Side-chain swaps in a minibinder against CyaY

The target was the iron-sulfur cluster assembly protein CyaY.

Target sequence: MTESEFLQLSDDIFDRIEQAIDEHGLDADTLRQGNVLEIEFDSGDKVIVNRHAVNQEMWIAAKSGGYHFSRRGEAWIASRDGAEFYATLAEAIRAGSGEAFDFAG

Starting binder sequence: SKGLTEAEEIEKAEKALEMMGFAQNFTLDYIEEQPEALSEAQAKEIEKSAETMGLILFNDISPKQQKENAGELEGFLSEIRKAIEEKRNQ

Folding the sequences together gives this model.
């Protein structure tokens, strides 16, 4: 995958996260700065999502732990344990918000 | 002042610093887990990501709390830069 393709895929990921939070009406604020998307919950707890173009990875940093994911086929998969990116992020968002949440579609 | 009490500003700063500590640990562990020495490109990108994470978290707290905790941001970045340099030289 080229760097340009990675940046486009990860922009789409950031857009999807922002849209899903809005569509669920979560009491959470998002802030995107360059390669970093921060999600802040009403409690003050945060989840940080990074993109890393050189290794072509997505990162999640949360109170529950830190995770990094590489593209495998059309999915983003953690090298350590095979967890899927959107499932892992959804768990962190549910934990932070205390609300039901998933990435539909 | 008008938006938050001093106690609320302190609590917000404590949460931001706690998250900065988690981000530091993730970054340090990631650096150590790389199977080879970091390339120059990898090193620059990891450092930039750490700076962005640190600034996002740190800029969310009040100016007074930023002044009182400036050493925490400097320490966060210093430890990550040190780990990057060490991994570059392996």
């Amino acid at each position: 995958m080229t760097e340009s393709e990675f940046l486009q895929l990860s922009d789409d990921i950031f857009d999807r996260i922002e849209q899903a939070i809005d569509e669920h009406g979560l009491d959470a604020d998002t802030l995107r700065q360059g390669n970093v998307l921060e999600i802040e919950f009403d409690s003050g707890d945060k989840v940080i999502v990074n993109r890393h173009a050189v290794n072509q990875e997505m990162w999640i940093a949360a109170k529950s732990g830190g995770y990094h994911f590489s593209r495998r086929g059309e999915a983003w998969i953690a090298s350590r344990d095979g967890a899927e990116f959107y499932a892992t992020l959804a768990e962190a968002i549910r934990a932070g918000s205390g609300e039901a949440f998933d990435f539909a579609g | 002042s008008k938006g938050l009490t001093e106690a609320e500003e302190i609590e917000k700063a404590e949460k931001a610093l706690e998250m900065m500590g988690f981000a530091q640990n993730f970054t340090l562990d990631y650096i150590e887990e790389q199977p080879e020495a970091l390339s120059e490109a990898q090193a620059k990108e990891i450092e930039k990501s750490a700076e962005t994470m640190g600034l996002i978290l740190f800029n969310d707290i009040s100016p007074k709390q930023q002044k009182e905790n400036a050493g925490e941001l400097e320490g966060f970045l210093s430890e990550i830069r040190k780990a990057i340099e060490e991994k570059r030289n392996q």

All structures and outcomes described here were computed rather than measured in an experiment.

The first variant carried the swaps F22D and D60Q. In the starting binder, Phe22 on helix 1 lay against target Lys63, while Asp60 on helix 2 formed a salt bridge with target Lys46 near target Glu40. The predicted effect was weaker binding, so the starting design remained the current lead. Asp22 found no stable partner, Gln60 only grazed the target, and binder Lys15 and Met19 lost some packing. Losing both an aromatic contact and a charge pair probably loosened this region.

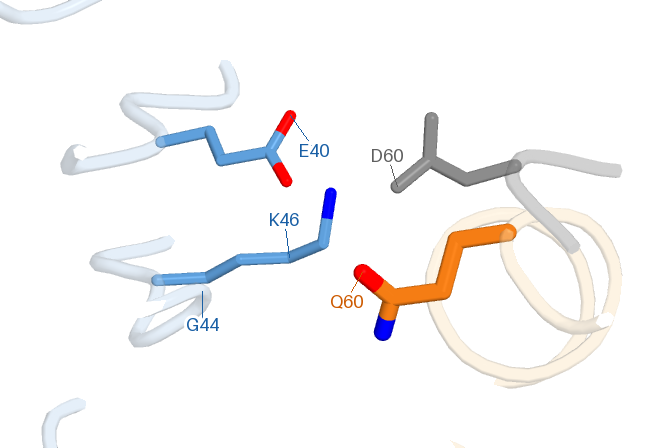
D60Q, with the old side chain in gray, the new one in orange, and target Glu40, Gly44 and Lys46 in blue. Only one of the repeated predictions is pictured each time, with dashes for its possible hydrogen bonds; the discussion ignores those that don't recur across predictions.

Next came Q42L and I46R on helix 2. Binder Gln42 had touched target Val54 and hydrogen-bonded to target Asn55, while binder Ile46 only brushed target His52. Relative to the current lead, modelled binding deteriorated sharply. The variant could not be placed reliably on the target, so its contacts offered no explanation.

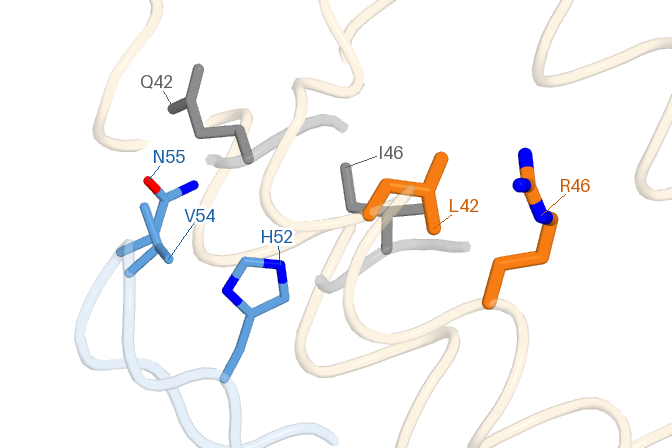
Q42L and I46R laid onto the earlier design's pose, beside target His52, Val54 and Asn55.

Y30I was paired with E45F. Binder Tyr30, on helix 1, had hydrogen-bonded to target Asn55 and Glu57 and rested against Glu57, Trp59 and His68. Binder Glu45, on helix 2, had lain along target His52, Ala53 and Val54, hydrogen-bonding to the backbone of the latter two. With these swaps, predicted affinity fell steeply. Ile30 still reached target Trp59 and His68, and Phe45 covered its old patch plus target Asn35, but neither side chain could hydrogen-bond. Packing apparently could not replace the polar contacts at both sites together.

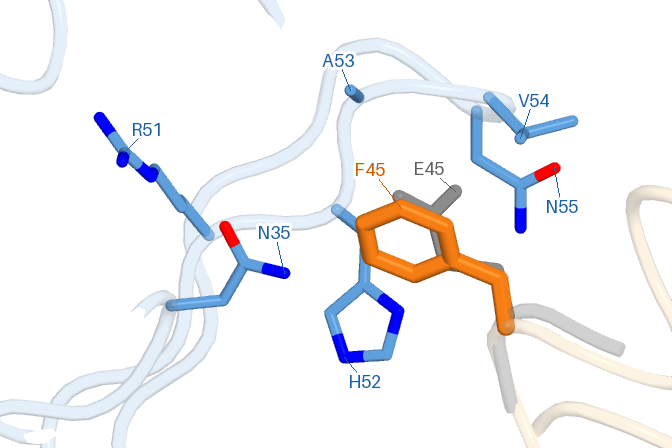
E45F beside target Asn35 and the stretch from Arg51 to Asn55.

Another variant combined Y30L with L57V, replacing the same tyrosine and a helix 2 leucine that had leaned on target Lys46 and Ile48. Were these swaps adopted, the target was expected to be held more weakly. Leu30 met target His52, Val54, Asn55 and Trp59, while Val57 scarcely reached target Ile48. Salt bridges from binder Lys15 to target Asp45 and from binder Glu33 to target Arg80 also disappeared, suggesting that the smaller side chains changed how the binder sat.

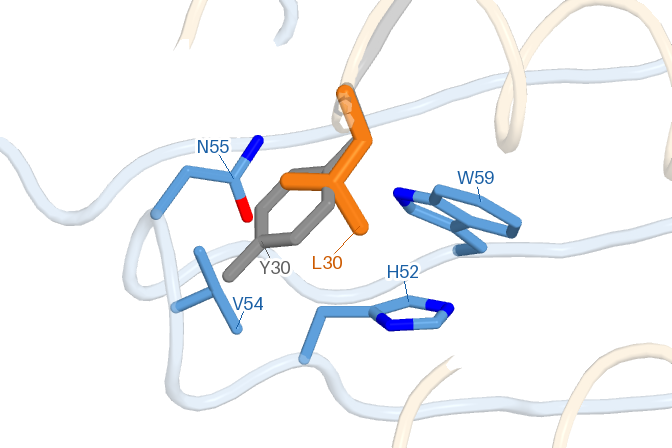
Y30L with target His52, Val54, Asn55 and Trp59, the old binder laid onto the new pose.

Y30I was then tried with I56V. Binder Ile56, on helix 2, had nestled among target Leu31, Gln33, Val36 and Glu38. Predicted affinity stayed about the same, and the current lead was kept. Ile30 again touched target Trp59 and His68, and Val56 retained target Gln33 and Glu38. The tyrosine's hydrogen bonds thus seemed dispensable here, which cast suspicion on E45F in the earlier pairing.

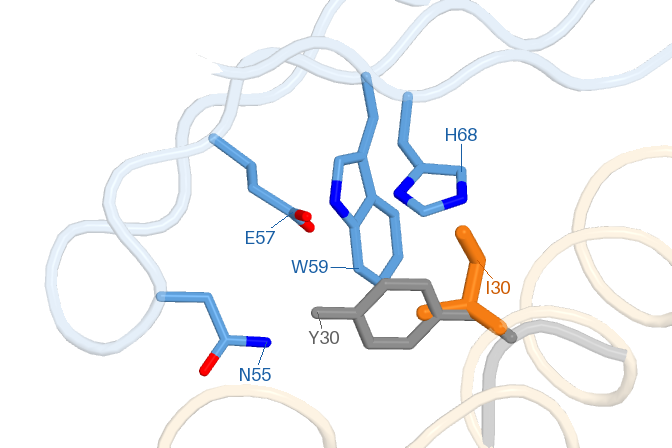
Y30I among target Asn55, Glu57, Trp59 and His68.

I56V appeared again alongside M19L. Binder Met19, on helix 1, had stretched across the target's strands at Lys46, Ile48 and Ala61. The computed effect was that binding weakened. Leu19 touched target Lys46 and Ala62, Val56 behaved as before, and binder Met53 lost target Val36. Since I56V had been tolerated in other company, branched leucine was perhaps a poorer fit than flexible methionine.

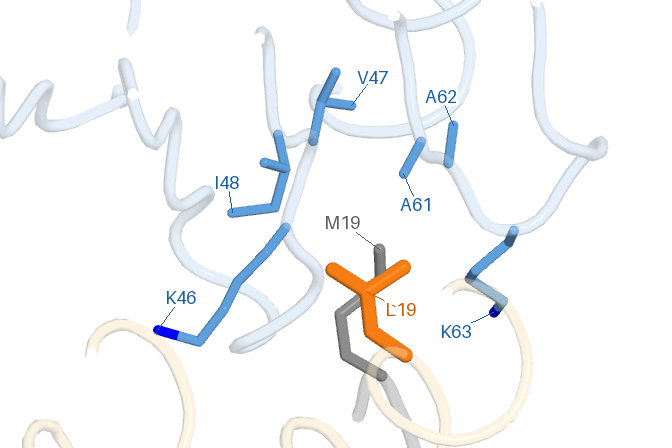
M19L near target Lys46, Ile48, Ala61 and Ala62.

Y30S and I56S put serines in place of the binder residues that had covered target Trp59 and Val36, respectively. Against the current lead, predicted binding deteriorated greatly. Ser30 made no lasting contact, Ser56 offered only a hydrogen bond to target Glu38, and binder Lys15 lost its salt bridge. Serine was probably too small and polar to cover these surfaces.

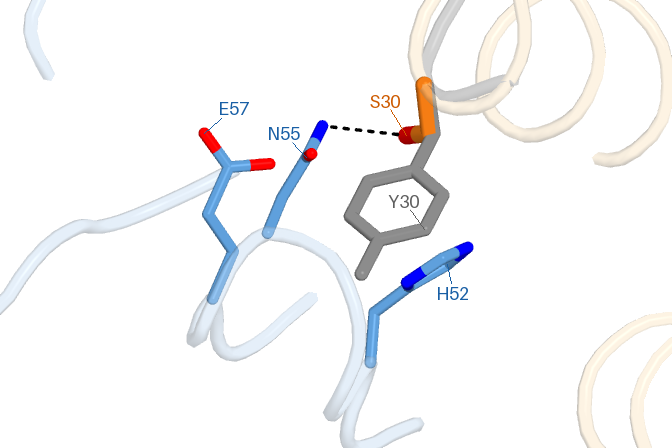
Y30S with target His52, Asn55 and Glu57, the old binder superimposed on the new pose.

F26G and Y30W changed neighboring turns of helix 1, where Phe26 had rested on target Gly66 and Tyr30 had reached target Glu57 and Trp59. With the binder so modified, computed affinity held roughly steady, and neither swap was kept. Trp30 lay against target Asn55, Glu57, Trp59 and His68 and hydrogen-bonded to Glu57, while the Gly26 backbone bonded to target His68. The larger ring may have offset the loss of the phenylalanine.

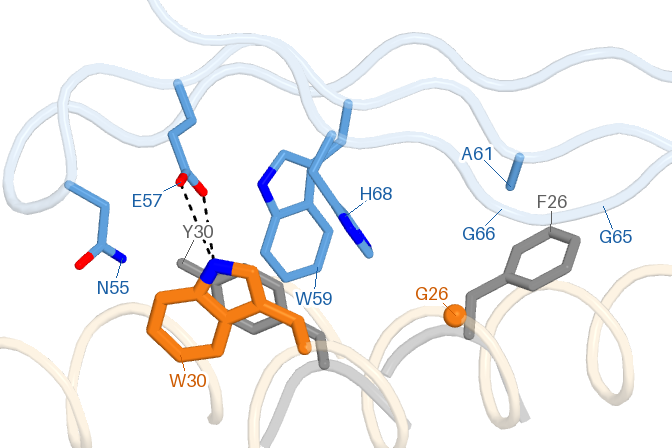
Y30W and F26G with target Asn55, Glu57, Trp59, Gly66 and His68.

Y30K and I56L revisited the tyrosine facing target Glu57 and the isoleucine spanning target Leu31, Gln33, Val36 and Glu38. If adopted, they were predicted to hold the target far more weakly. Lys30 formed a salt bridge with target Glu57 and touched Trp59 and His68, while Leu56 kept all the old partners except target Glu38. The charge pair may not have repaid the cost of drawing lysine out of water.

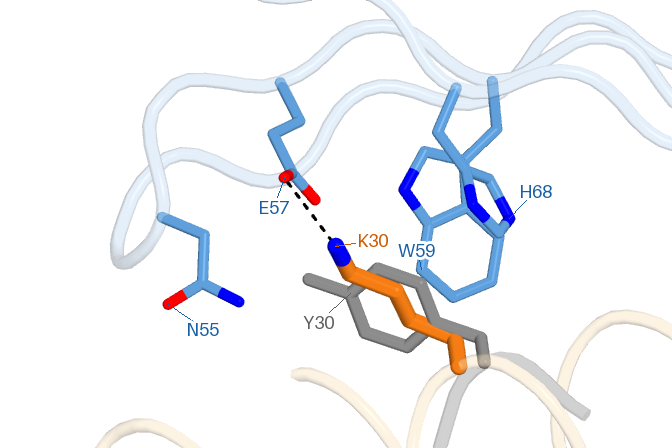
Y30K facing target Asn55, Glu57, Trp59 and His68.

F26W came with E45R, altering the ring over target Gly66 and the acid bonded to the backbone of target Ala53 and Val54. Predicted affinity went down a long way. No trustworthy bound arrangement emerged, leaving the cause and each swap's share uncertain.

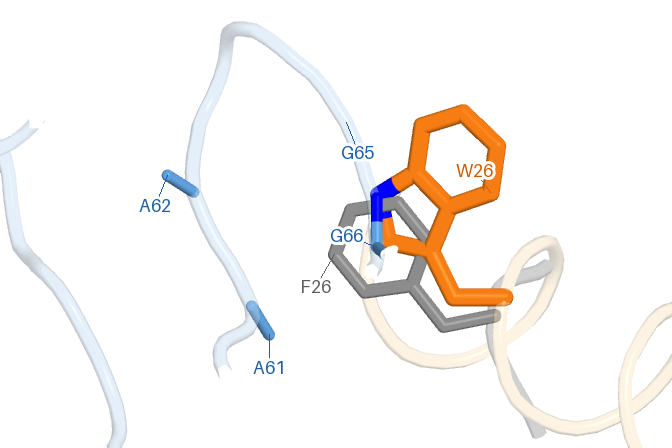
F26W near target Ala61, Ala62, Gly65 and Gly66.

F22R and E45D replaced the ring on target Lys63 and shortened the acid beside target Ala53 and Val54. The expected effect was binding neither clearly stronger nor weaker, so the current lead stayed. Arg22 lay along target Lys63 and hydrogen-bonded to its backbone, and Asp45 preserved the backbone bonds that glutamate had made. A carboxylate of either length seemed to suit this loop, plausibly by accepting hydrogen bonds from its amides.

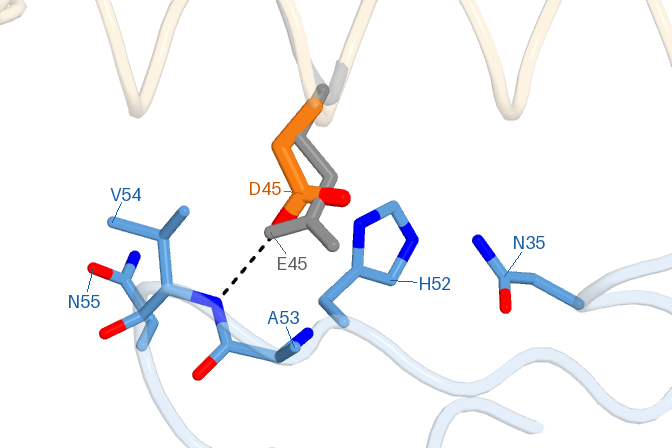
E45D beside target Asn35, His52, Ala53, Val54 and Asn55.

Y30K returned with Q34S, in a binder loop where Gln34 had only skimmed target Asn55. Relative to the current lead, modelled binding deteriorated severely. Lys30 again paired with target Glu57, Ser34 had no consistent partner, and binder Met19 and Met53 lost target Ile48 and Val36, respectively. Two large losses sharing Y30K pointed toward the lysine, although it was never tested alone.

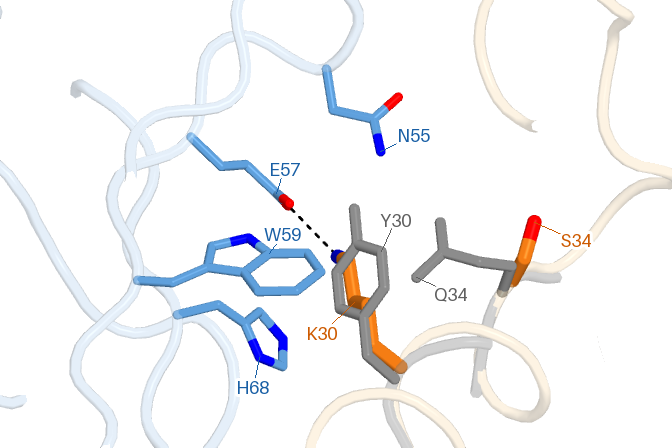
Y30K and Q34S with target Asn55, Glu57, Trp59 and His68.

Q42E and I56M both fell on helix 2, where Gln42 had met target Val54 and Asn55, and Ile56 the patch around target Val36. Through these swaps predicted affinity rose, and the variant became the current lead. Glu42 kept the old contacts, including the hydrogen bond, and added packing against target Asn55. Met56 touched the same residues as isoleucine. A snugger fit at either site could have been responsible.

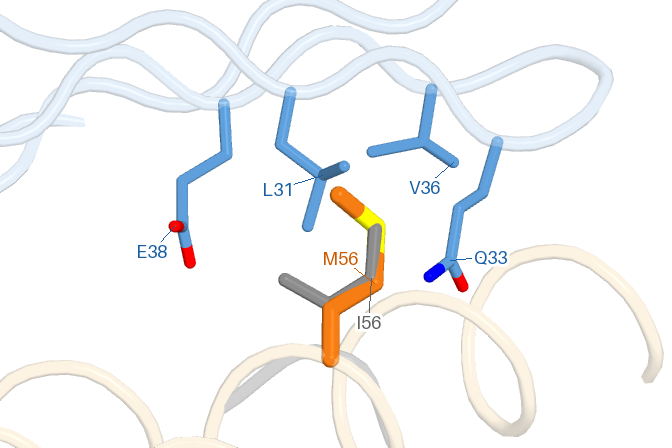
I56M among target Leu31, Gln33, Val36 and Glu38.

On that new background, E42K and E45Y replaced both binder acids facing the target stretch from His52 to Asn55. Were they adopted, a much weaker hold on the target was expected. Lys42 touched target Asn55 without a hydrogen bond and lost Val54. Tyr45 hydrogen-bonded to target Asn35 and the Ala53 backbone, but no longer to Val54. This loop probably preferred the bonding pattern that the acids supplied.

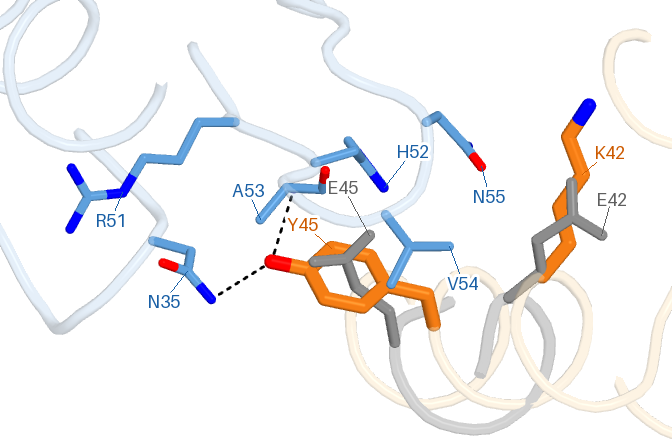
E45Y and E42K around target Asn35, His52, Ala53, Val54 and Asn55.

M19Y was combined with F22D on helix 1. In the current lead, Met19 touched target Lys46, Ile48, Ala61 and Ala62, and Phe22 touched target Lys63. Predicted affinity went down sharply. Tyr19 lay against target Asp45 and Lys46, hydrogen-bonding to both, while Asp22 again lacked a stable partner. The new polar contacts apparently did not make up for the lost nonpolar packing.

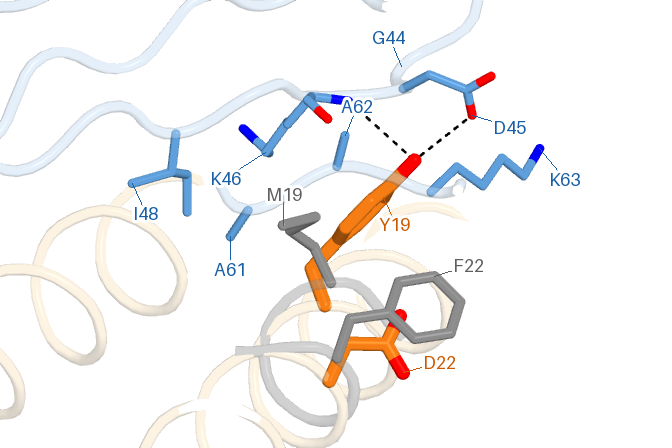
M19Y and F22D with target Asp45, Lys46, Ile48, Ala61 and Lys63.

F22Y and D60E added a hydroxyl to the ring on target Lys63 and lengthened the acid paired with target Lys46. The predicted effect was stronger binding, and both swaps joined the current lead. Tyr22 and Glu60 kept those partners, although Glu60 sat near the like charges of target Glu38 and Glu40, and binder Met53 lost target Asn50. The contacts did not readily explain the gain.

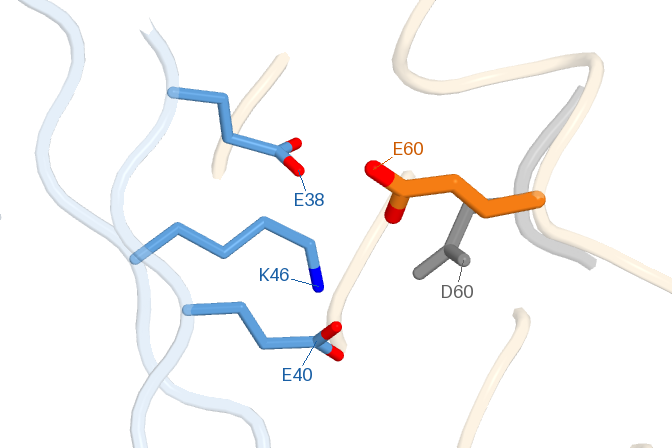
D60E beside target Glu38, Glu40 and Lys46.

M19A and S49N followed. Binder Met19 had covered target Lys46, Ile48 and Ala61, and binder Ser49, on helix 2, had hydrogen-bonded to target Asn50. Relative to the current lead, computed binding was essentially unchanged, and the swaps were not kept. Ala19 touched only target Lys46, while Asn49 bonded to target Asn35 and the Arg51 backbone. Binder Tyr22 now reached target Ala61 and the Lys46 backbone, and binder Glu18 paired with target Lys63, perhaps compensating for the missing methionine.

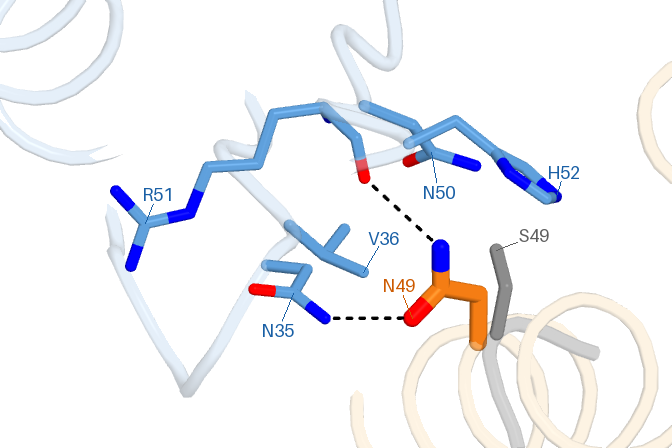
S49N near target Asn35, Val36, Asn50, Arg51 and His52.

The best design overall carried F22Y, Q42E, I56M and D60E. It was predicted to bind far better than the start, with a confidently modelled interface.

Final binder sequence: SKGLTEAEEIEKAEKALEMMGYAQNFTLDYIEEQPEALSEAEAKEIEKSAETMGLMLFNEISPKQQKENAGELEGFLSEIRKAIEEKRNQ

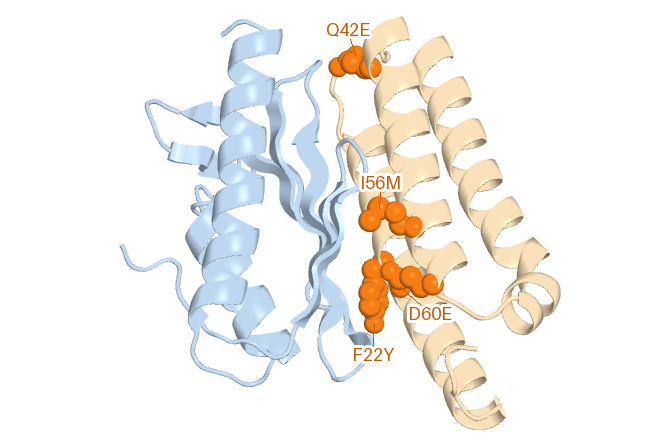
The whole final complex, with the target pale blue, the binder pale orange, and the side chains that differ from the start as orange spheres.

Taken together, the predictions favored two helices laying substantial side chains across CyaY's strands, with polar contacts around them. On binder helix 1, that meant Met19 over target Ile48 and Ala61, an aromatic residue at position 22 against target Lys63, and Phe26 and Tyr30 against target Trp59 and His68. Alanine at 19, arginine at 22, and isoleucine or tryptophan at 30 were tolerated in particular pairings. On binder helix 2, the predictions favored acids at 42 and 45 to hydrogen-bond with the target loop from Ala53 to Asn55, nonpolar residues at 53, 56 and 57 over target Leu31, Val36 and Ile48, and an acid at 60 for target Lys46.

Because the swaps came in pairs, the warnings remained inferences. The predictions argued against lysine, serine or leucine at binder position 30, aspartate at 22, leucine or tyrosine at 19, and nonpolar, aromatic or positive replacements at 42 and 45. Both predicted gains came from modest changes that kept the main contacts, whereas a new salt bridge or hydrogen bond was no assurance of improvement.